Side-chain swaps in a minibinder against a Micromonospora anti-sigma factor

The starting design was a helical minibinder of 87 residues, lying across strands and loops of an anti-sigma factor from Micromonospora. All structures and binding outcomes described here were computed, and none was measured.

Target, possibly a single domain of the protein: MIGTAAVLRDGTPAEPTVLASAPLAAYGSTPPTARGDARVLGSGELHLHVTNLPAVPGYYEVWLINPQNMEMFSVGVLGDGSDVLLPLPPNVDLGQYSVVDVSAEEFDNNTAHSGDSLLRGSLTG

Starting design: QNSFNIKEYPEYGPRIMRMLTKLLAFSIAGKKKKIKEIIEQIKEQLKKVPKSKLKYIENMILFFRKNQPAIPKKDIDYILKEAKKLM

A model of the two together, with the target as the first chain:
Amino acid sequence: MIGTAAVLRDGTPAEPTVLASAPLAAYGSTPPTARGDARVLGSGELHLHVTNLPAVPGYYEVWLINPQNMEMFSVGVLGDGSDVLLPLPPNVDLGQYSVVDVSAEEFDNNTAHSGDSLLRGSLTG
Amino acid sequence: QNSFNIKEYPEYGPRIMRMLTKLLAFSIAGKKKKIKEIIEQIKEQLKKVPKSKLKYIENMILFFRKNQPAIPKKDIDYILKEAKKLM
């Protein structure tokens, strides 16, 4: 599988290029053992790895936030696993939308960010 | 080339994107009533998009269709059809 690792025989790159990365730390009242790691890949995907997220009655949502003005957009959801690849829209300005946020969201029709951030970190590259 | 710039459609682009993410979450969780409700909200939000910006929204919907197979094809195709009616 993928730990695939490296497909070394045909010259296809085995590992994606990492364009930016962010360690994610527990945010607010989230237990301090919660953590994660986000990597923006040359493939146009955000790889997110998380551990020890507290259980929530709803679901986890992933955001990119512009810390200068707090504009944000939703990237996708984090399912039951500890790893996800989230396709990013093309041409996202990661110099502006540099903060990765994982929030607890409810199964409701409220379209605003809940305010319940669980993990947060800043992309650098 | 930063064509997906949130400032180009600040009220409807990110809002519709969040609504599509809600649809994804509801679809994964099997929340049938919520699926119906969010689809209707997306339809109403589409009506507020200026015609000159609907092509960007169509591209966003196509992006979700391509990349989010957990959303039932009939649901995302219906949303796409509704957006095309407004163009």
């Amino acid at each position: 599988m993928i730990g695939t690792a490296a497909v070394l025989r045909d010259g296809t790159p085995a590992e994606p290029t990492v364009l930016a990365s962010a360690p994610l730390a527990a945010y607010g009242s989230t237990p301090p053992t919660a953590r994660g790691d986000a990597r923006v890949l040359g493939s146009g995907e955000l790889h997110l790895h998380v551990t020890n997220l507290p259980a929530v009655p709803g679901y986890y949502e992933v955001w990119l936030i512009n810390p200068q003005n707090m504009e944000m957009f939703s990237v996708g959801v984090l399912g039951d696993g500890s790893d996800v690849l989230l396709p990013l829209p093309p041409n996202v300005d990661l110099g502006q939308y540099s903060v990765v946020d994982v929030s607890a969201e409810e199964f409701d029709n409220n379209t605003a960010h809940s305010g319940d951030s669980l993990l947060r970190g800043s992309l650098t590259g | 080339q930063n064509s997906f710039n949130i400032k180009e459609y600040p009220e409807y682009g990110p809002r519709i994107m969040r609504m599509l993410t809600k649809l994804l979450a509801f679809s994964i969780a099997g929340k049938k009533k919520k699926i119906k409700e969010i689809i209707e909200q997306i339809k109403e939000q589409l009506k507020k998009v200026p015609k000159s910006k609907l092509k960007y929204i169509e591209n966003m919907i196509l992006f979700f269709r391509k990349n989010q197979p957990a959303i039932p094809k009939k649901d995302i195709d219906y949303i796409l059809k509704e957006a095309k009616k407004l163009m």

Helix 1 supplied most of the interface. Its R18 formed salt bridges with target E61 and E105, T21 hydrogen-bonded to target S74, K22 paired with target D108, and A25 rested on target Y59. Binder F26 and A29 met target F107, while F63 on helix 3 covered target P87 to P89. Each round made swaps in the best binder so far, called the baseline.

Round 1 made the swaps I6P and T21I, and there was reason to expect weaker binding than at the start. Isoleucine kept threonine's packing but had no hydroxyl to bond with target S74, a plausible cost. Binder R18 also lost its salt bridges, while the loop proline gained contact with target Y97.

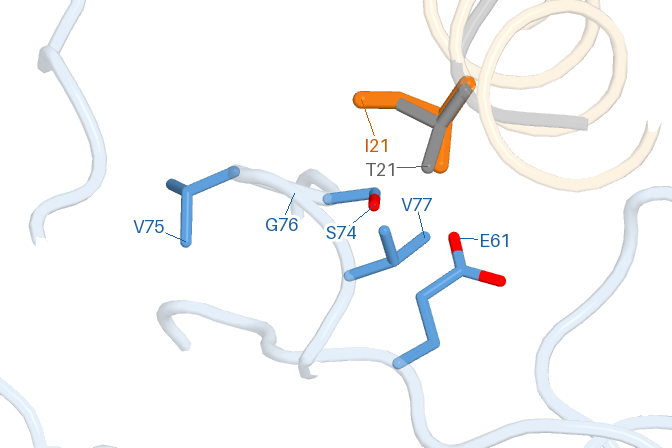
T21I, with the old side chain in gray, the new one in orange and target residues including E61, S74 and G76 in blue. These views use one predicted model apiece and draw its polar contacts as dashes; a bond that most other predictions lack is treated as absent in the text.

Round 2 combined N2K, R18F and T21R, which our model estimated to diminish binding greatly. The variant could not be placed reliably, so its contacts offered no explanation. Removing a charge near target E61 while putting a long arginine in threonine's place may have spoiled the fit of helix 1.

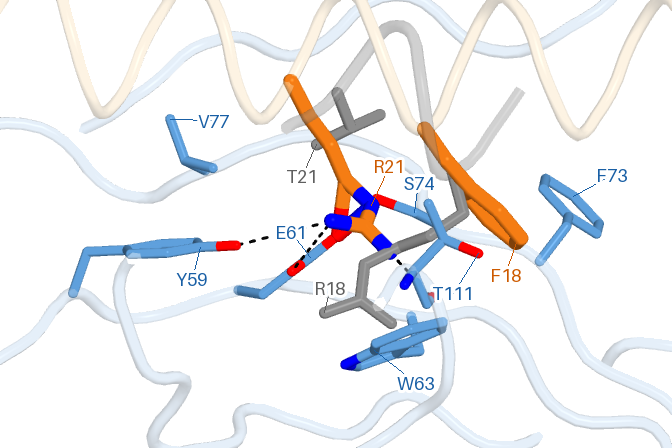
R18F and T21R near target Y59, E61, W63 and S74.

Round 3 tried E11V, T21I and K22R, by the model's reckoning a weaker binder than the baseline. Position 11 made no lasting contact, and R22 formed a salt bridge with target E105 in place of D108. The hydrogen bond to target S74 and binder R18's salt bridges vanished as in round 1, casting suspicion on the shared T21I.

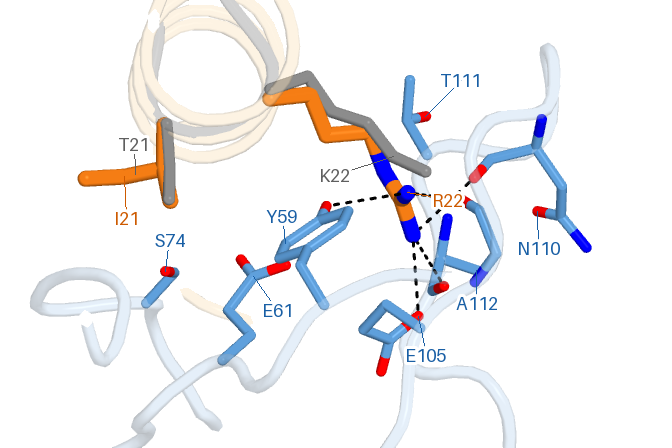
K22R and T21I among target Y59, S74, E105 and N110.

Round 4 paired K7N with R18K, giving reason to expect stronger binding. Binder N7 settled against target Y97, where lysine had made no steady contact. K18 stayed on target W63 and T111 without arginine's salt bridges and backbone hydrogen bonds, suggesting that these were dispensable. Neither swap could be credited alone, and both entered the baseline.

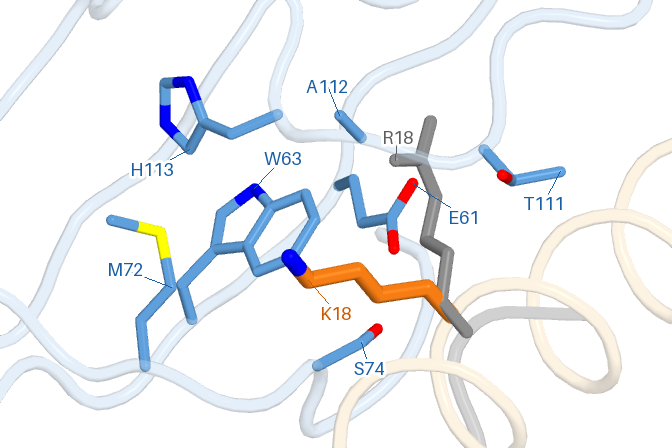
R18K beside target E61, W63 and T111.

Round 5 brought F4S, N5Q and K18N, and our model estimated that they diminished binding. Serine gave up the phenyl ring's contact with target P89 and P90, and Q5 made no stable contact. N18 bonded to the backbone of target S74 but left T111. Lost packing at either site could have explained the decline.

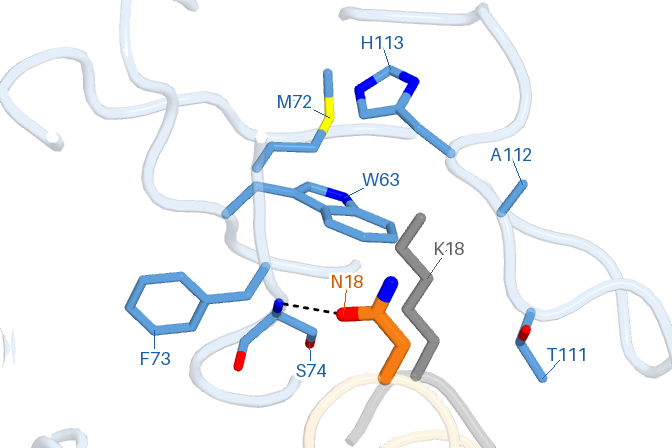
K18N with target W63, S74 and T111.

Round 6 tested R15E alone, by the model's reckoning a stronger binder than the baseline. On helix 1, arginine had only grazed target T111, whereas glutamate hydrogen-bonded to it, as suits a carboxylate facing threonine. Binder K22 also gained a hydrogen bond to target Y59 and contact with T111. The swap was carried forward.

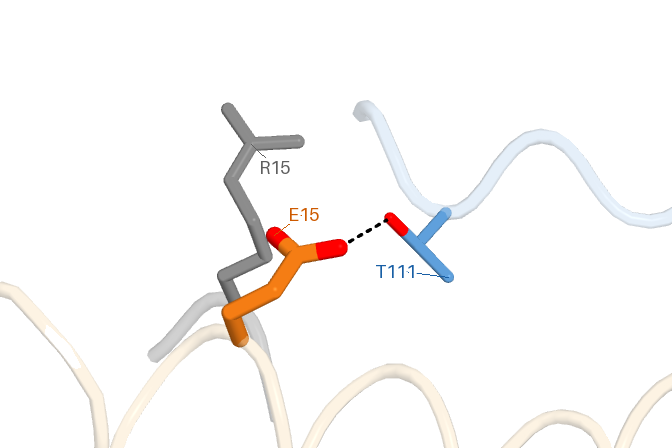
R15E next to target T111.

Round 7 made F63W on helix 3, and there was reason to expect binding neither stronger nor weaker. Either ring lay along target P87, L88, P89 and P90, so this nonpolar stretch apparently accepted a larger aromatic without rewarding it. Phenylalanine stayed.

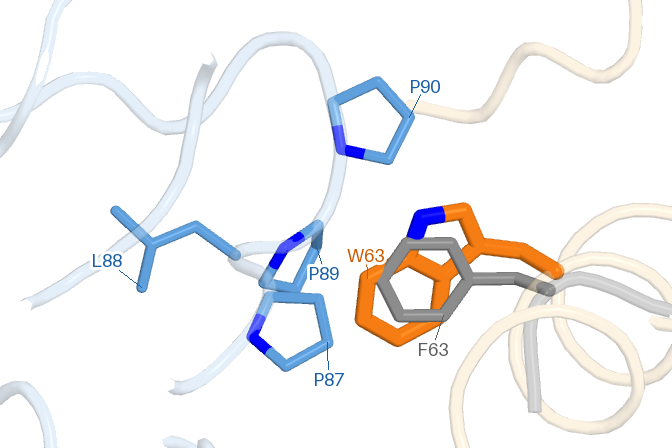
F63W along target P87 to P90.

Round 8 joined A25W and E37N, which our model estimated to diminish binding sharply. No dependable complex emerged. Alanine had sat against target Y59, where tryptophan probably lacked room, though shortening E37 on helix 2 may also have cost its hydrogen bond to target N109.

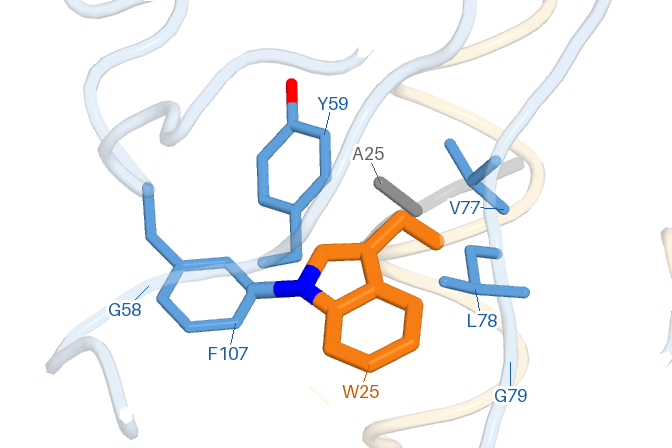
A25W near target Y59, V77 and F107.

Round 9 tried I6L, A25V and Q68N, which the model reckoned weaker than the baseline. Leucine kept contact with target F73, and position 68 had hardly been involved. Valine added contacts with target V77 and F107, but binder T21 lost target G76 and binder L24 lost target V77, as though the extra bulk had nudged helix 1 away.

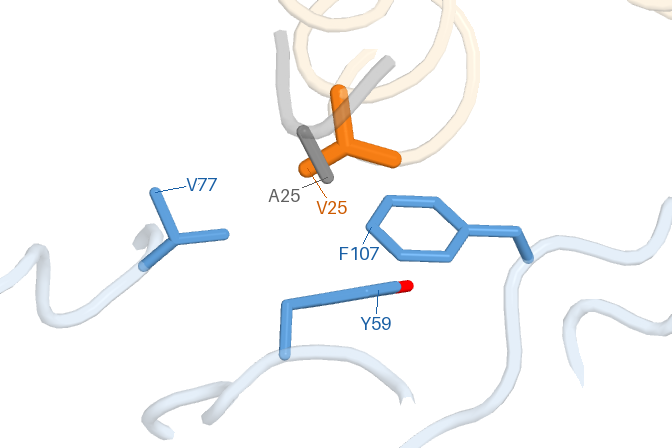
A25V among target Y59, V77 and F107.

Round 10 made F26Y alone, with reason to expect about the same binding. The ring stayed on target F107, left D108 and gained hydrogen bonds to N109. Binder K22 lost its bond to the backbone of target D108, perhaps offsetting the gain. The baseline was unchanged.

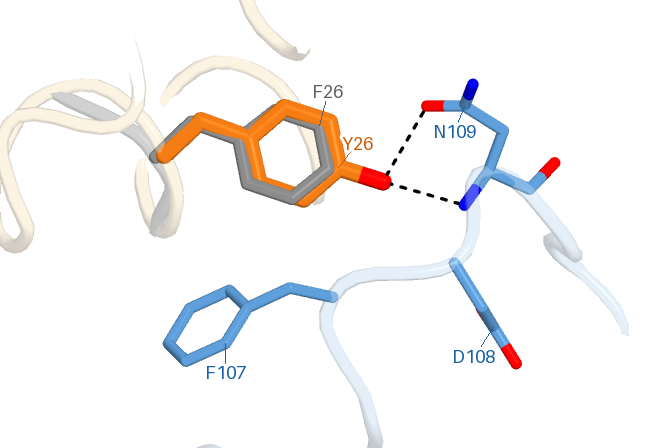
F26Y beside target F107, D108 and N109.

Round 11 combined F26V, K31W and I38Q, and our model estimated a large drop in binding. Both V26 and W31 merely brushed target F107, against which the old side chains had packed. Q38 hydrogen-bonded to target N109, apparently too little to repay the looser hold on that loop.

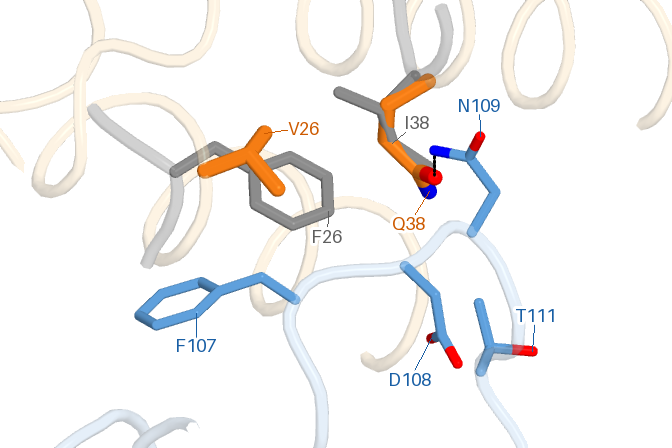
F26V and I38Q near target F107, D108 and N109.

Round 12 paired N7G with F26Y, by the model's reckoning about as good as the baseline, which was retained. Tyrosine again bonded to target N109. Glycine gave up asparagine's packing and hydrogen bond with target Y97, suggesting that this loop contact was not essential.

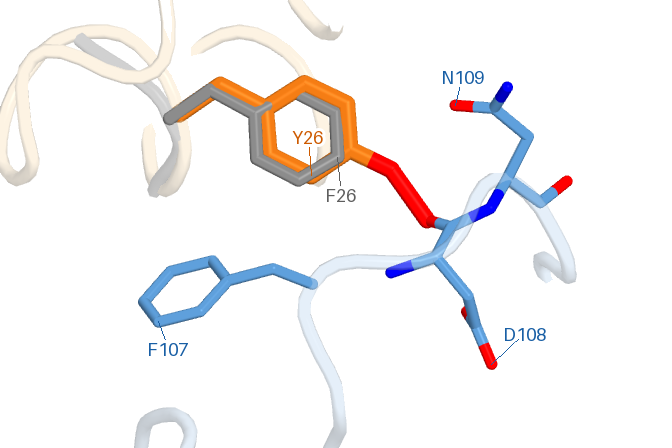
F26Y with target F107 to N109.

Round 13 introduced A25V, K34R and N67L, and there was reason to expect far weaker binding. R34 bonded to target N109, L67 spread onto target E45 and L86, and V25 reached target F107. However, binder M19 lost its packing on target T111, as did binder T21 on target S74. Valine may again have unseated helix 1.

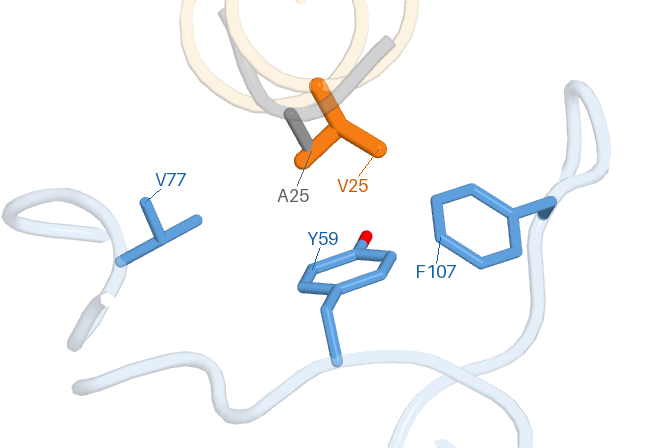
A25V facing target Y59, V77 and F107.

Round 14 put F26Y with A29L, which our model estimated to diminish binding greatly. Leucine touched target Y59 as well as F107, while binder K22 came off target T111. Since F26Y alone had been neutral, crowding at position 29 was the likelier cause.

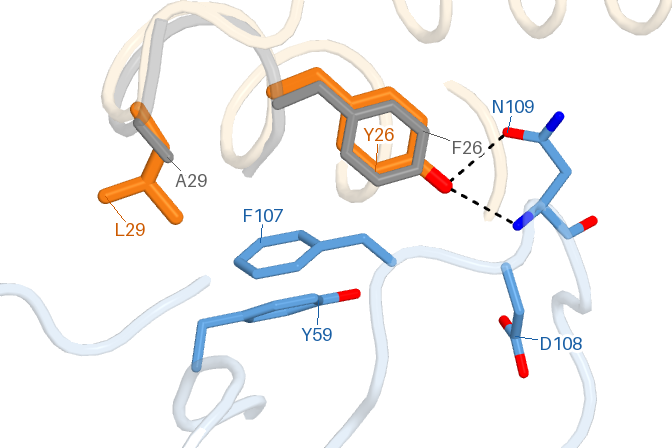
F26Y and A29L near target Y59, F107 and N109.

Round 15 combined P14N, M17R and F26Y, by the model's reckoning a stronger binder than the baseline. Proline had scarcely reached target M72, whereas asparagine bonded to its backbone and lay against target F73. R17 kept methionine's contact with target P89 and added a bond to the backbone of target S74. With F26Y neutral alone, the gain probably involved one or both of these new polar side chains on helix 1. All three swaps were kept.

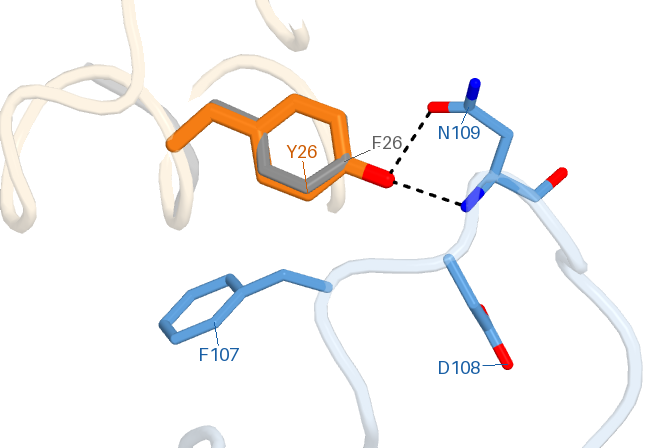
F26Y alongside target F107, D108 and N109.

Round 16 made N5S, A25W and F63Y, giving reason to expect much weaker binding. The bound arrangement was too uncertain to read. As in round 8, tryptophan facing target Y59 was the main suspect, although the other swaps could not be cleared.

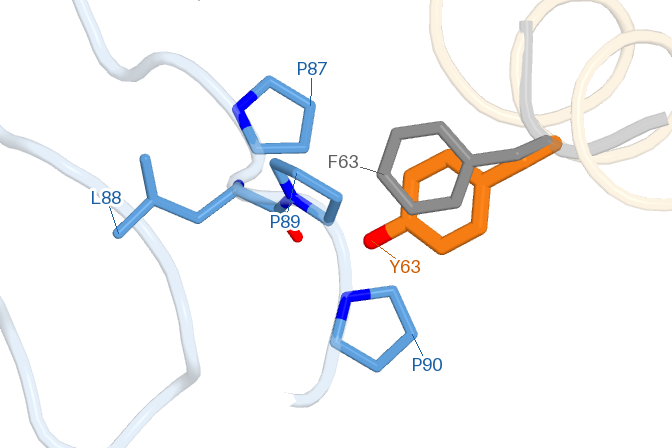
F63Y by target P87 to P90, with the variant laid onto the earlier design's pose.

Round 17 tried K18H, K34Y and E37K, and our model estimated that binding fell steeply. H18 gained a hydrogen bond to target E61, and Y34 spread from target F107 to D108 and N109. Yet K37 lacked glutamate's hydrogen bond to target N109, and binder Y26 lost its bond to that side chain too. Disturbed bonding along this loop may have outweighed the additions.

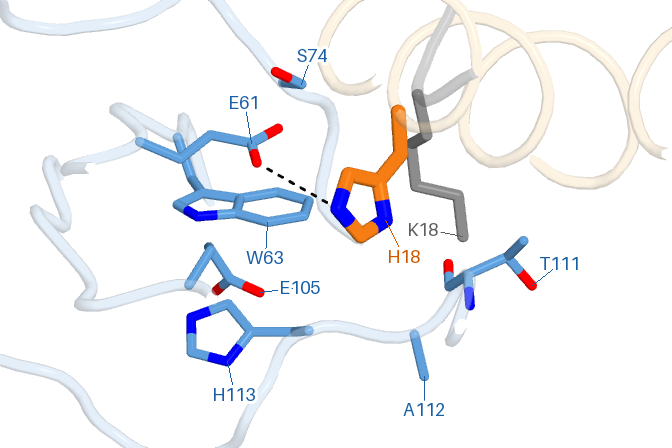
K18H among target E61, W63, T111 and A112.

Round 18 paired A25I with E37M, which the model reckoned far weaker than the baseline. It found no trustworthy placement. A branched side chain crowding target Y59 would fit the earlier results at position 25, though methionine was also a poor substitute for glutamate's hydrogen bonding.

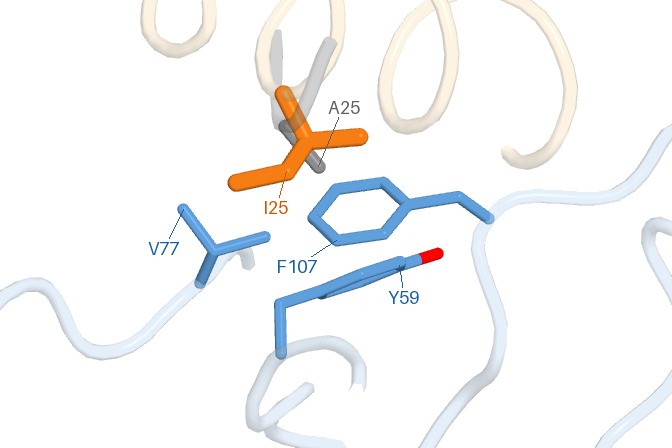
A25I near target Y59, V77 and F107.

Round 19 tested E37M alone, and there was reason to expect weaker binding. Methionine touched target N109 without glutamate's hydrogen bond, and binder I38 lost contact with the same residue. This suggested that the bond mattered, and that A25I accounted for the steeper fall in round 18.

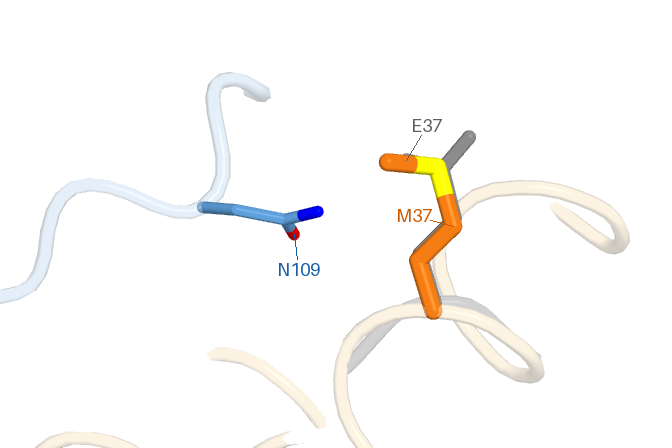
E37M next to target N109.

The best design came from round 15. It carried K7N, P14N, R15E, M17R, R18K and F26Y, had a confidently modelled interface, and was predicted to bind far better than the start.

Final design: QNSFNINEYPEYGNEIRKMLTKLLAYSIAGKKKKIKEIIEQIKEQLKKVPKSKLKYIENMILFFRKNQPAIPKKDIDYILKEAKKLM

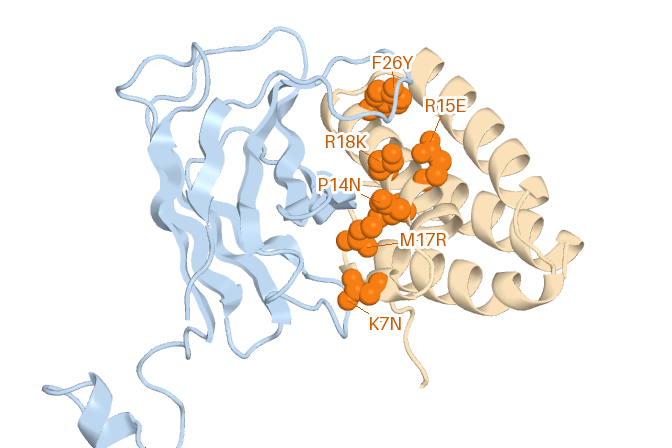
The whole final complex, with the target in pale blue, the binder in pale orange and side chains that differ from the start as orange spheres.

Against this target, the predictions favored a closely seated helix 1 with polar side chains at its near end and small ones at its far end. Glutamate at binder position 15, bonding to target T111, was the only gain isolated to one swap. Binder N14 and R17, which bonded to the target backbone, came in an improving combination, as did K18 on target W63. The best design also kept T21 bonded to target S74 and K22 paired with target D108.

Around these, the predictions favored an aromatic ring at binder position 26 against target F107 (phenylalanine or tyrosine), another at 63 against target P87 and P89 (phenylalanine or tryptophan), and glutamate at 37 to hydrogen-bond with target N109. They argued against enlarging binder A25 or A29 and against replacing T21, although those swaps were only tried alongside others. Extra contacts from bulkier side chains were no guarantee of better predicted binding, especially when existing packing or hydrogen bonds were lost in exchange.